# Exploring mutations in a minibinder against a DUF4440 domain-containing protein

The starting design is a 90-residue minibinder that rests a strand and a helix against the β-sheet of its target, a DUF4440 domain-containing protein. All structures and changes in binding described here are computational predictions, not experimental observations.

Target sequence: MADDPDLEAMARDELSRAMTLRWQDLRGIVPWGDTFEGISPAGRYVEVERSYIWAAEEGGDILCEVAVYGGPSRYDHGARASAMIPRAV

Starting design: HRKIRRFGVEVRPIAELSDGTVIFNVRVIVIDEDEDDDGKEEEREYYLTATLDKDGNMTVELLKNQKFKDEDEREKALRFLLRILAGALQ

In silico complex, binder last:
């Protein structure tokens, strides 16, 4: 089953990658998200969910969030990480 | 090789009832991409209404004759929609 340290490391890795997108490129498509399959650092099959939503008002900061789930069930234990992409002018 | 399911969601409030319930028009765009850079994409678009009551309970109704492609799509789309609507209540 999913375990926190492995999935937490993956969530932070995927979040770091997700945070490389620029505010100016995101502002035209937010709210936006995707899901994909991955392999955790420990070699486990996982599902990754990534989202970009307005943190408060439309056009402001963007909340970027990554969730990683182990196992086939939507209710399996998982890990999350999130960070803010500040508005750029 | 990754299979990616991408979601775009647009919400617009269209009514607010006297008991605090808000009704939204919602457009959901789903894009499935196969893992290769061949660019094989499948795009689907859904129109629905969402009702959010004062306690945060959401219900949705797809326009007639629409069905999500599968349960995975439905679950992920609605989870994303709820997060958007719940965030708007800040």
């Amino acid at each position: 089953m999913a375990d926190d340290p492995d999935l937490e490391a993956m969530a932070r890795d995927e979040l770091s990658r997700a945070m490389t997108l620029r505010w100016q490129d995101l502002r035209g498509i937010v709210p936006w998200g995707d899901t994909f399959e991955g392999i955790s650092p420990a070699g486990r099959y996982v599902e990754v969910e990534r989202s970009y939503i307005w943190a408060a008002e439309e056009g402001g900061d963007i909340l970027c969030e990554v969730a990683v789930y182990g196992g086939p069930s939507r209710y399996d234990h998982g890990a999350r990480a999130s960070a803010m992409i500040p508005r750029a002018v | 090789h990754r299979k990616i399911r991408r979601f775009g969601v647009e919400v617009r409030p269209i009514a607010e009832l006297s008991d605090g319930t808000v009704i939204f028009n919602v457009r959901v765009i789903v894009i499935d991409e196969d893992e290769d850079d061949d660019g094989k994409e499948e795009e689907r678009e859904y129109y629905l209404t969402a009702t959010l009551d004062k306690d945060g309970n959401m219900t949705v109704e797809l326009l007639k004759n629409q069905k999500f492609k599968d349960e995975d799509e439905r679950e992920k789309a609605l989870r994303f929609l709820l997060r958007i609507l719940a965030g708007a209540l800040q």

The binder's first strand pairs with a target strand, with backbone hydrogen bonds joining binder R5 to target T35 and binder F7 to target G33. Nearby, binder R2, I4 and R6 lie against the stretch formed by target W32, D34 and F36.

On the binder's helix, K76, R79 and R83 form salt bridges with target E47, E49 and E65, respectively, while E75 pairs with target R74. Binder F80 and I84 cover a patch around target P31.

Each round mutates the parent sequence, meaning the best design so far, and is judged against it.

## Round 1: R2→V and F7→W

With R2→V and F7→W, the design is predicted to bind more weakly. In the parent, binder R2 leans on target F36, and F7 pairs with target G33 through its backbone. The variant cannot be placed reliably on the target, so its contacts are unknown. Valine may be too short, or tryptophan too bulky for the paired strands.

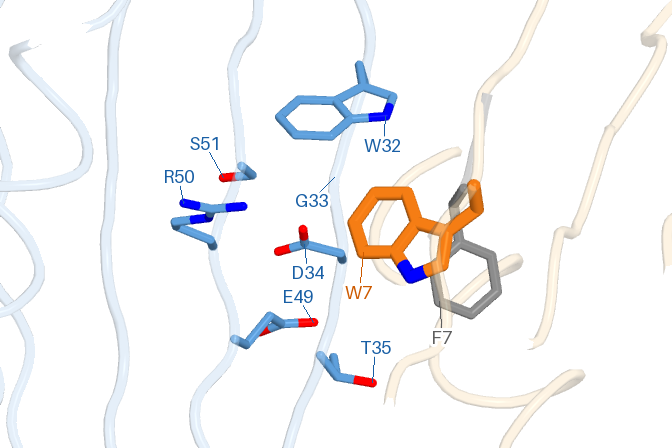
Binder F7→W near target W32, G33, D34 and T35, with the old side chain in gray, the new one in orange and target residues in blue. Each close-up shows one of several predicted models, with close polar atoms joined by dashes; the discussion ignores those that don't recur across predictions.

## Round 2: T49→I and N65→D

T49→I and N65→D leave predicted binding essentially unchanged. These binder positions, in the third strand and a loop, make no lasting contact with the target before or after mutation. Binder E75 gains some packing against target R74, to no evident benefit, and the parent sequence stays.

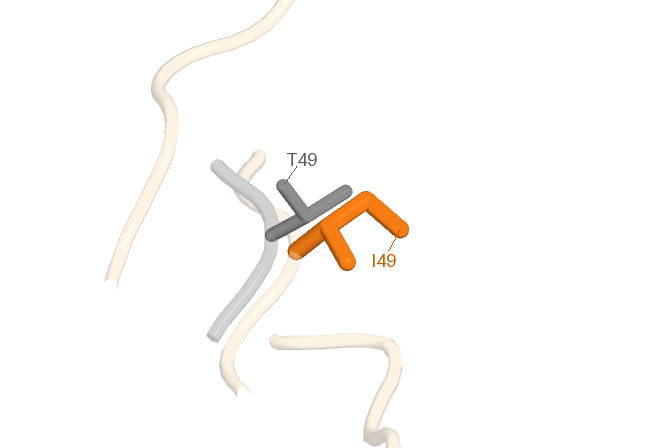
Binder T49→I, with no target residue near enough to show.

## Round 3: K3→T and I4→L

The variant carrying K3→T and I4→L ranks lower. In the parent's first strand, K3 grazes target T35, F36 and E37, and I4 rests on target D34. No dependable bound structure emerges for the variant. Leucine generally favors strands less than isoleucine does, but either mutation could be responsible.

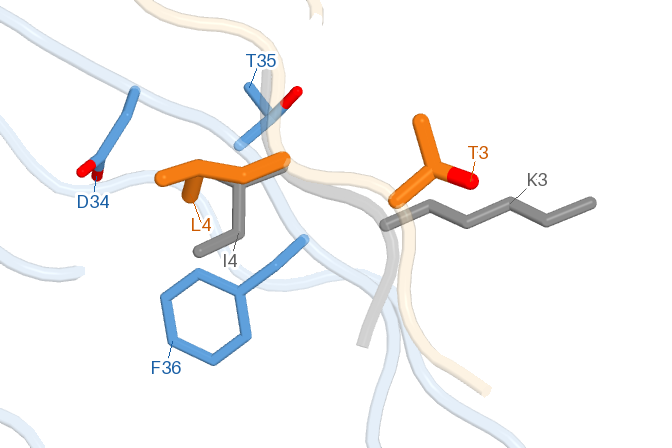
Binder K3→T and I4→L beside target D34, T35 and F36.

## Round 4: V9→A and R83→K

V9→A with R83→K is predicted to bind more tightly. Binder position 9 only brushes target P31 with either side chain. On the helix, R83 has a hydrogen bond to target S51 and a salt bridge to target E65. K83 gives up that hydrogen bond but bridges target E49 as well as E65, while binder F80 loses its packing against target S51.

Lysine may fit better between these glutamates, although its effect cannot be separated from that of the alanine. Both mutations enter the parent sequence.

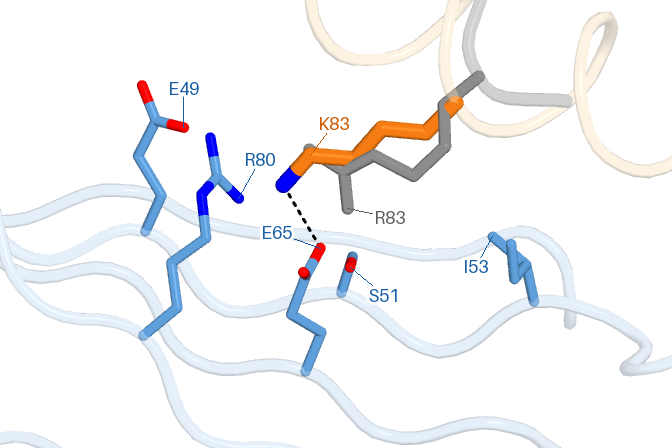
Binder R83→K among target E49, S51, I53, E65 and R80.

## Round 5: F7→H and K83→Q

After F7→H and K83→Q, predicted binding is reduced. Binder H7 keeps the backbone hydrogen bond to target G33. Q83 forms hydrogen bonds with target S51 and E65 in place of the lysine's salt bridges. Extra packing by binder E75 and F80 does not rescue the design, suggesting that this acidic patch prefers a positive charge to a neutral amide.

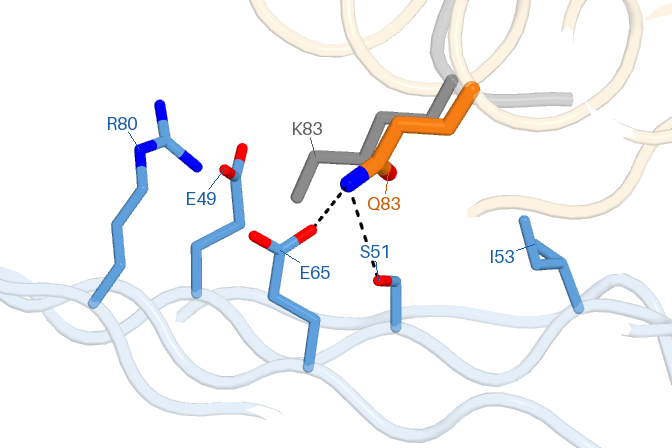
Binder K83→Q facing target E49, S51 and E65.

## Round 6: R2→A and K83→A

Combining R2→A and K83→A is expected to give a much weaker binder. Alanine strips away the side chain that meets target F36 at position 2 and the charge that meets target E49 and E65 at position 83. These losses plausibly loosen separate parts of the interface, though the variant's placement is too uncertain to confirm it.

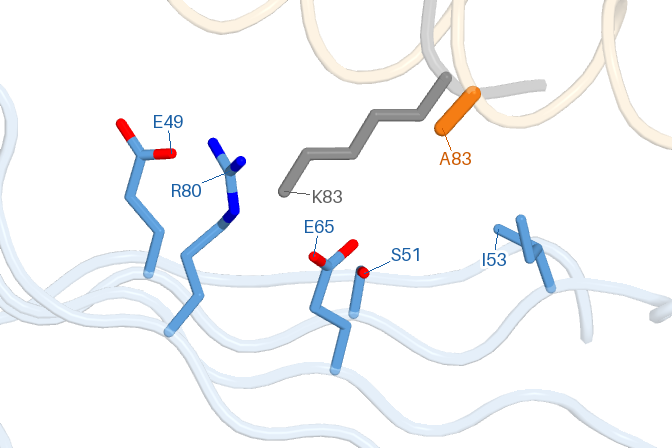
Binder K83→A with target E49, S51 and E65 nearby.

## Round 7: G39→E and G87→A

With G39→E and G87→A, the design ranks higher. Binder loop position 39 has no persistent target contact in either form. In the helix, G87 has none either, whereas A87 lightly touches target I53, W54, A55 and A56.

Alanine favors helices more than glycine does, so it may steady the binding helix while filling a little space, though E39 could also contribute. Both mutations are carried forward.

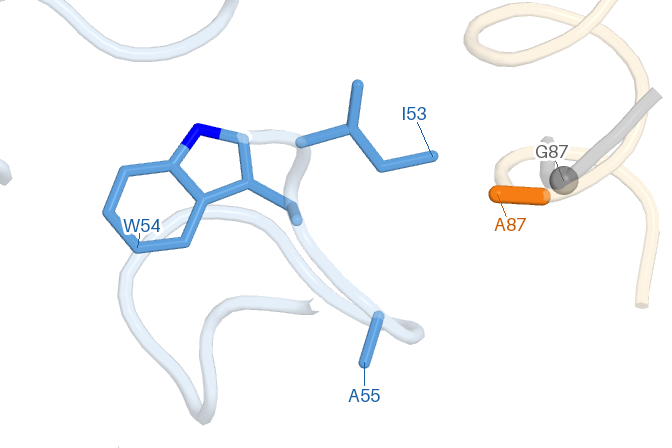
Binder G87→A next to target I53, W54 and A55.

## Round 8: V28→L and M58→L

V28→L and M58→L reduce predicted binding. These positions in the binder's second and fourth strands do not engage the target before or after, so contacts do not explain the result. Altered packing within the binder is one possibility.

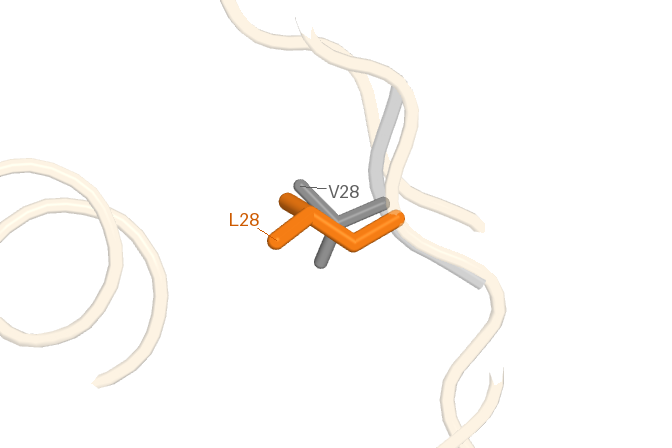
Binder V28→L, with no target residue within drawing distance.

## Round 9: R79→A and F80→Y

The pair R79→A and F80→Y ranks far lower. In the parent, R79 forms a salt bridge with target E49, and F80 lies over target P31, W32, G33 and S51. The variant has no trustworthy bound arrangement. Alanine cannot supply the charge, and tyrosine's hydroxyl may be awkward to bury against the sheet, so either change could be costly.

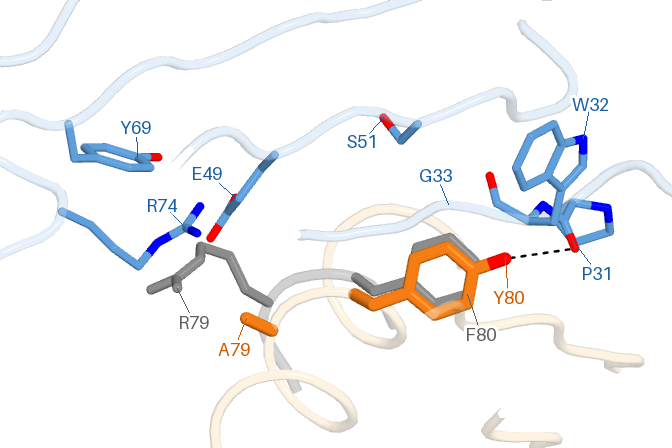
Binder R79→A and F80→Y near target P31, W32, G33, E49 and S51.

## Round 10: R2→Y and R79→K

A design with R2→Y and R79→K is predicted to bind more weakly. Binder Y2 contacts target E37, whereas R2 contacts target F36. K79 preserves the salt bridge to target E49 but lacks arginine's packing against it. Charge alone may not suffice at position 79, or the shifted loop contact may be the cause.

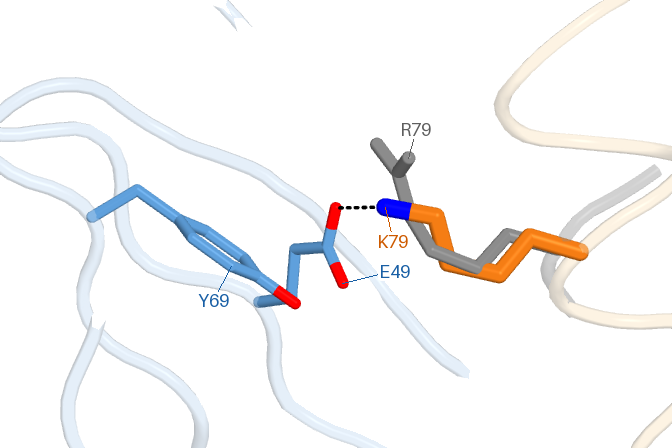
Binder R79→K beside target E49 and Y69.

## Round 11: R2→M and K76→M

With R2→M and K76→M, predicted binding is sharply reduced. Binder position 2 again trades target F36 for E37. M76 still lies against target T35 but cannot form the salt bridge to target E47. Methionine mimics lysine's length without its charge, which points to that charge as important, although position 2 may share the blame.

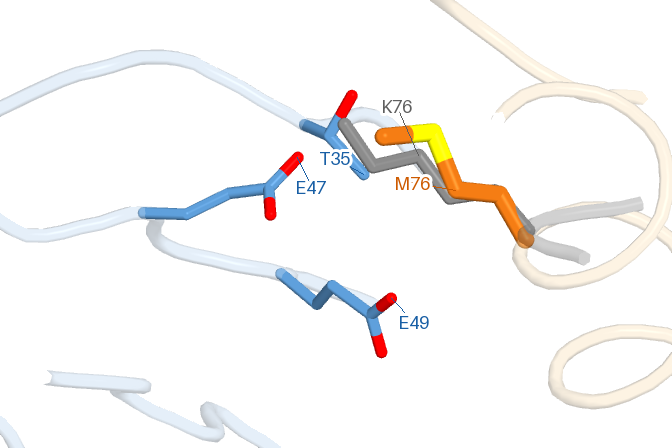
Binder K76→M near target T35, E47 and E49.

## Round 12: R5→L and K76→R

R5→L together with K76→R is expected to make a far weaker binder. L5 retains the strand pairing with target T35 but loses an additional hydrogen bond to it, and neighboring binder R6 loses a salt bridge to target D34. R76 keeps the bridge to target E47, and binder K83 picks up one to target E49 that comes and goes between models.

With the helix's charges still paired, the damage may lie along the strand, though a poor fit of the larger arginine is also possible.

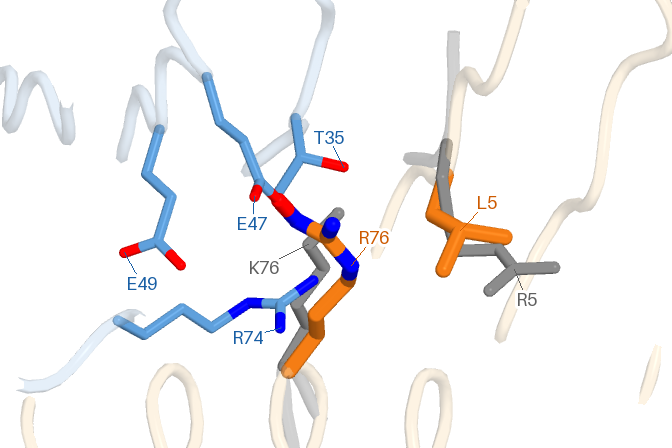
Binder R5→L and K76→R with target T35, E47, E49 and R74.

## Round 13: A9→V and A86→K

Introducing A9→V and A86→K gives a design that ranks lower. The restored valine skims target P31, as alanine does, and helix position 86 gains no stable contact. Binder I4 and F80 gain packing, but R5 loses its additional hydrogen bond to target T35 and R6 loses its packing against target W32. Valine may subtly shift the strand, but an effect of K86 cannot be excluded.

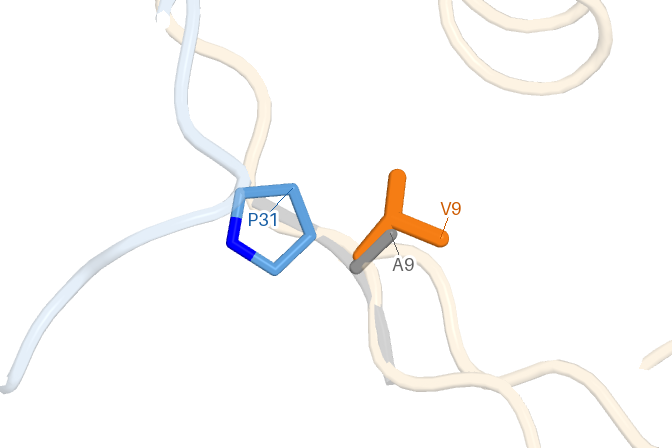
Binder A9→V beside target P31.

## Round 14: G8→M and I84→M

The G8→M and I84→M variant is predicted to bind much more weakly. Binder G8 scarcely reaches target P31 and W32, while M8 presses against W32. M84 keeps isoleucine's contact with target P31 and extends to target I53. The added contacts do not account for the drop, but long, flexible side chains may crowd this region.

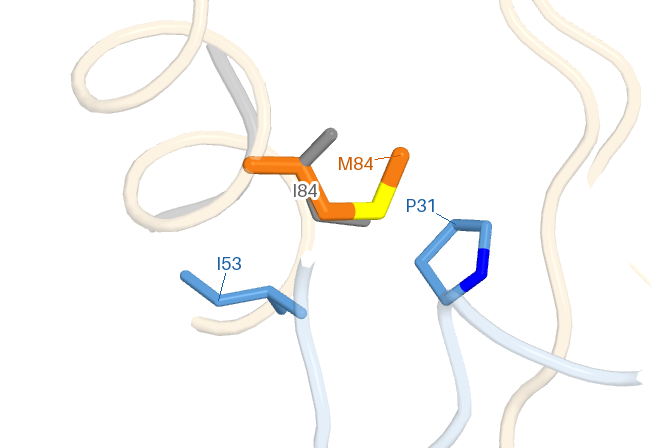
Binder I84→M near target P31 and I53.

## Round 15: R79→Q and K83→T

R79→Q and K83→T greatly reduce predicted binding. The parent's side chains form salt bridges with target E49 and E65, and both replacements are neutral. The variant's contacts cannot be assigned with confidence, but the result supports the inference that this side of the helix needs positive charge.

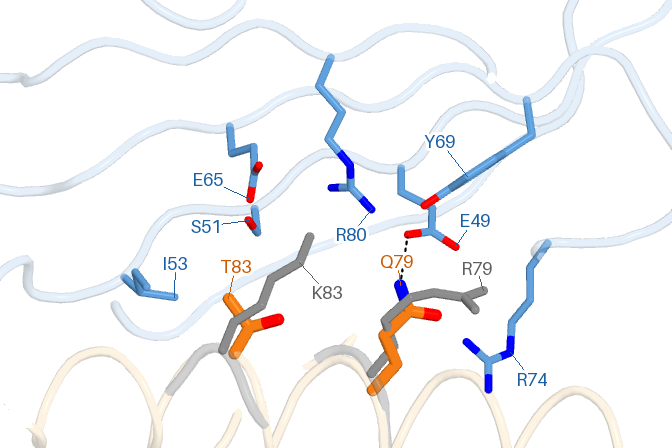
Binder R79→Q and K83→T opposite target E49, S51, E65 and Y69.

## Round 16: N25→L and E33→F

N25→L plus E33→F is expected to yield a stronger binder. Both positions lie in the binder's second strand, without sustained target contact before or after. Elsewhere, binder I4 gains packing against target D34, and R2 replaces R6 as the like charge near target R50.

These small shifts offer no clear explanation, although the hydrophobic replacements might stabilize the binder's own fold. Both mutations join the parent sequence.

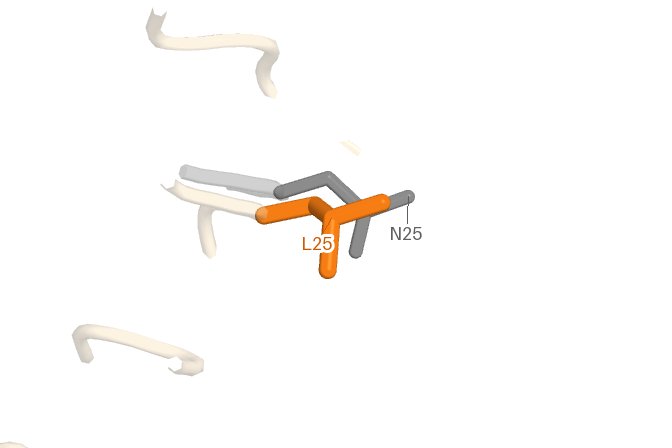
Binder N25→L, with no target residue close enough to appear.

## Round 17: K3→I and I4→D

With K3→I and I4→D, the design ranks much lower. Binder I3 loses lysine's light contact with target T35 and F36. D4 puts a negative charge beside target D34, where isoleucine provides packing in the parent. Binder R6 also loses its salt bridge to D34 and its contact with target W32. Repulsion between the aspartates is a likely contributor.

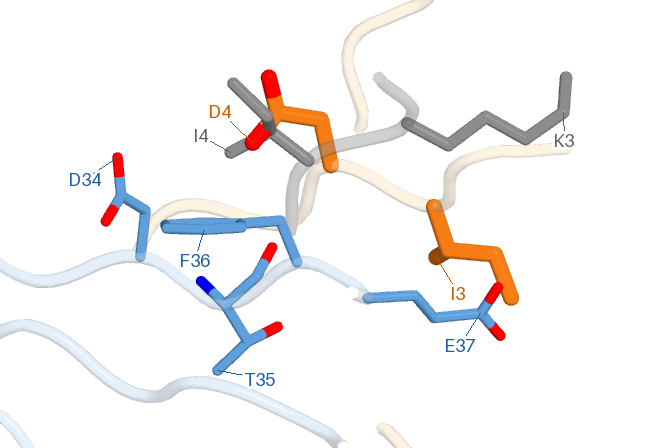
Binder K3→I and I4→D along target D34, T35, F36 and E37.

## Round 18: D38→P and K64→D

The design with D38→P and K64→D ranks about level with the parent sequence, which is retained. Neither binder loop position holds a target contact in either form, consistent with the lack of effect.

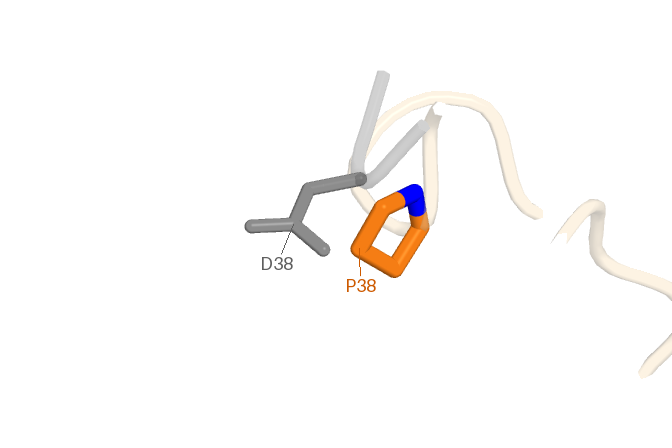
Binder D38→P, with no target residue in range to draw.

## Round 19: K3→Q and I84→W

K3→Q and I84→W produce a variant predicted to bind more weakly. Binder Q3 grazes target T35 and F36 just as lysine does. W84 spreads beyond target P31 onto W32 and I53, while binder F80 leaves P31 and W32 for target T35 and E49. The large indole appears to displace F80 from its patch, which may outweigh the new packing.

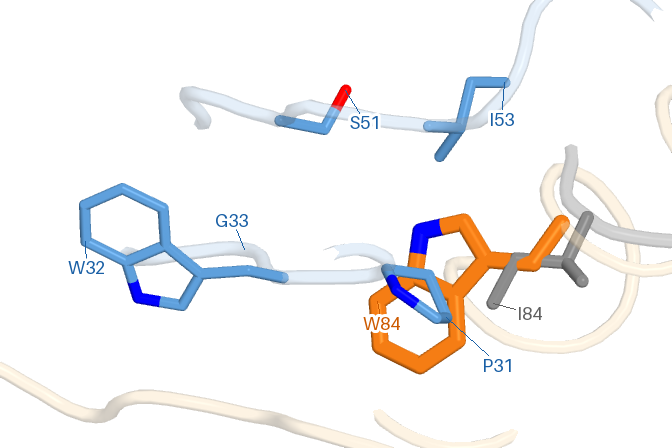
Binder I84→W near target P31, W32, G33, S51 and I53.

## The final design

The best design is the parent sequence established in round 16, which carries V9→A, N25→L, E33→F, G39→E, R83→K and G87→A. It is predicted to bind far more tightly than the starting design, and its interface is modelled with confidence.

Final sequence: HRKIRRFGAEVRPIAELSDGTVIFLVRVIVIDFDEDDDEKEEEREYYLTATLDKDGNMTVELLKNQKFKDEDEREKALRFLLKILAAALQ

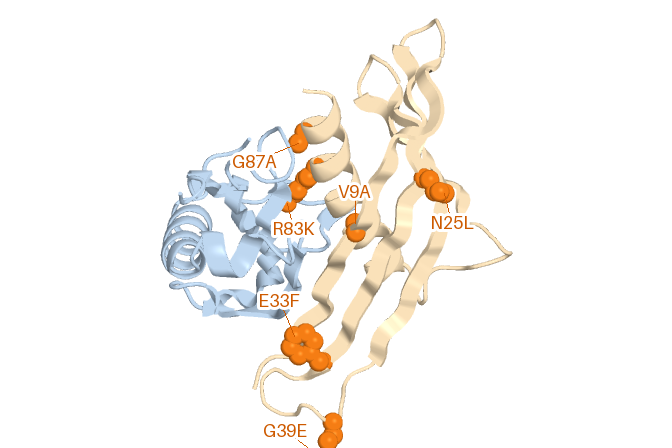
The final complex, with the target in pale blue, the binder in pale orange and side chains that differ from the start as orange spheres.

## What this target wants from a binder

The predictions favor a binder strand that pairs with target G33 and T35 through the backbone at positions 7 and 5. Around it, they favor keeping R2 against target F36, I4 and R6 against target D34, and R5 beside target T35.

On the helix, they favor positive side chains opposite the target's glutamates: K76 for E47, R79 for E49 and K83 for E65. In the final model, R79 and K83 also form hydrogen bonds to target S73 and S51, respectively, and binder E75 pairs with target R74. Hydrophobic F80 and I84 cover the patch around target P31, flanked by small residues at binder positions 8, 9 and 87. Positions away from the interface can matter too, as L25 with F33 suggests.

The predictions disfavor neutralizing the helix's positive contacts, placing an acid beside target D34 and adding bulk near target P31 and W32. Because the mutations come in pairs, each preference at a single position remains an inference.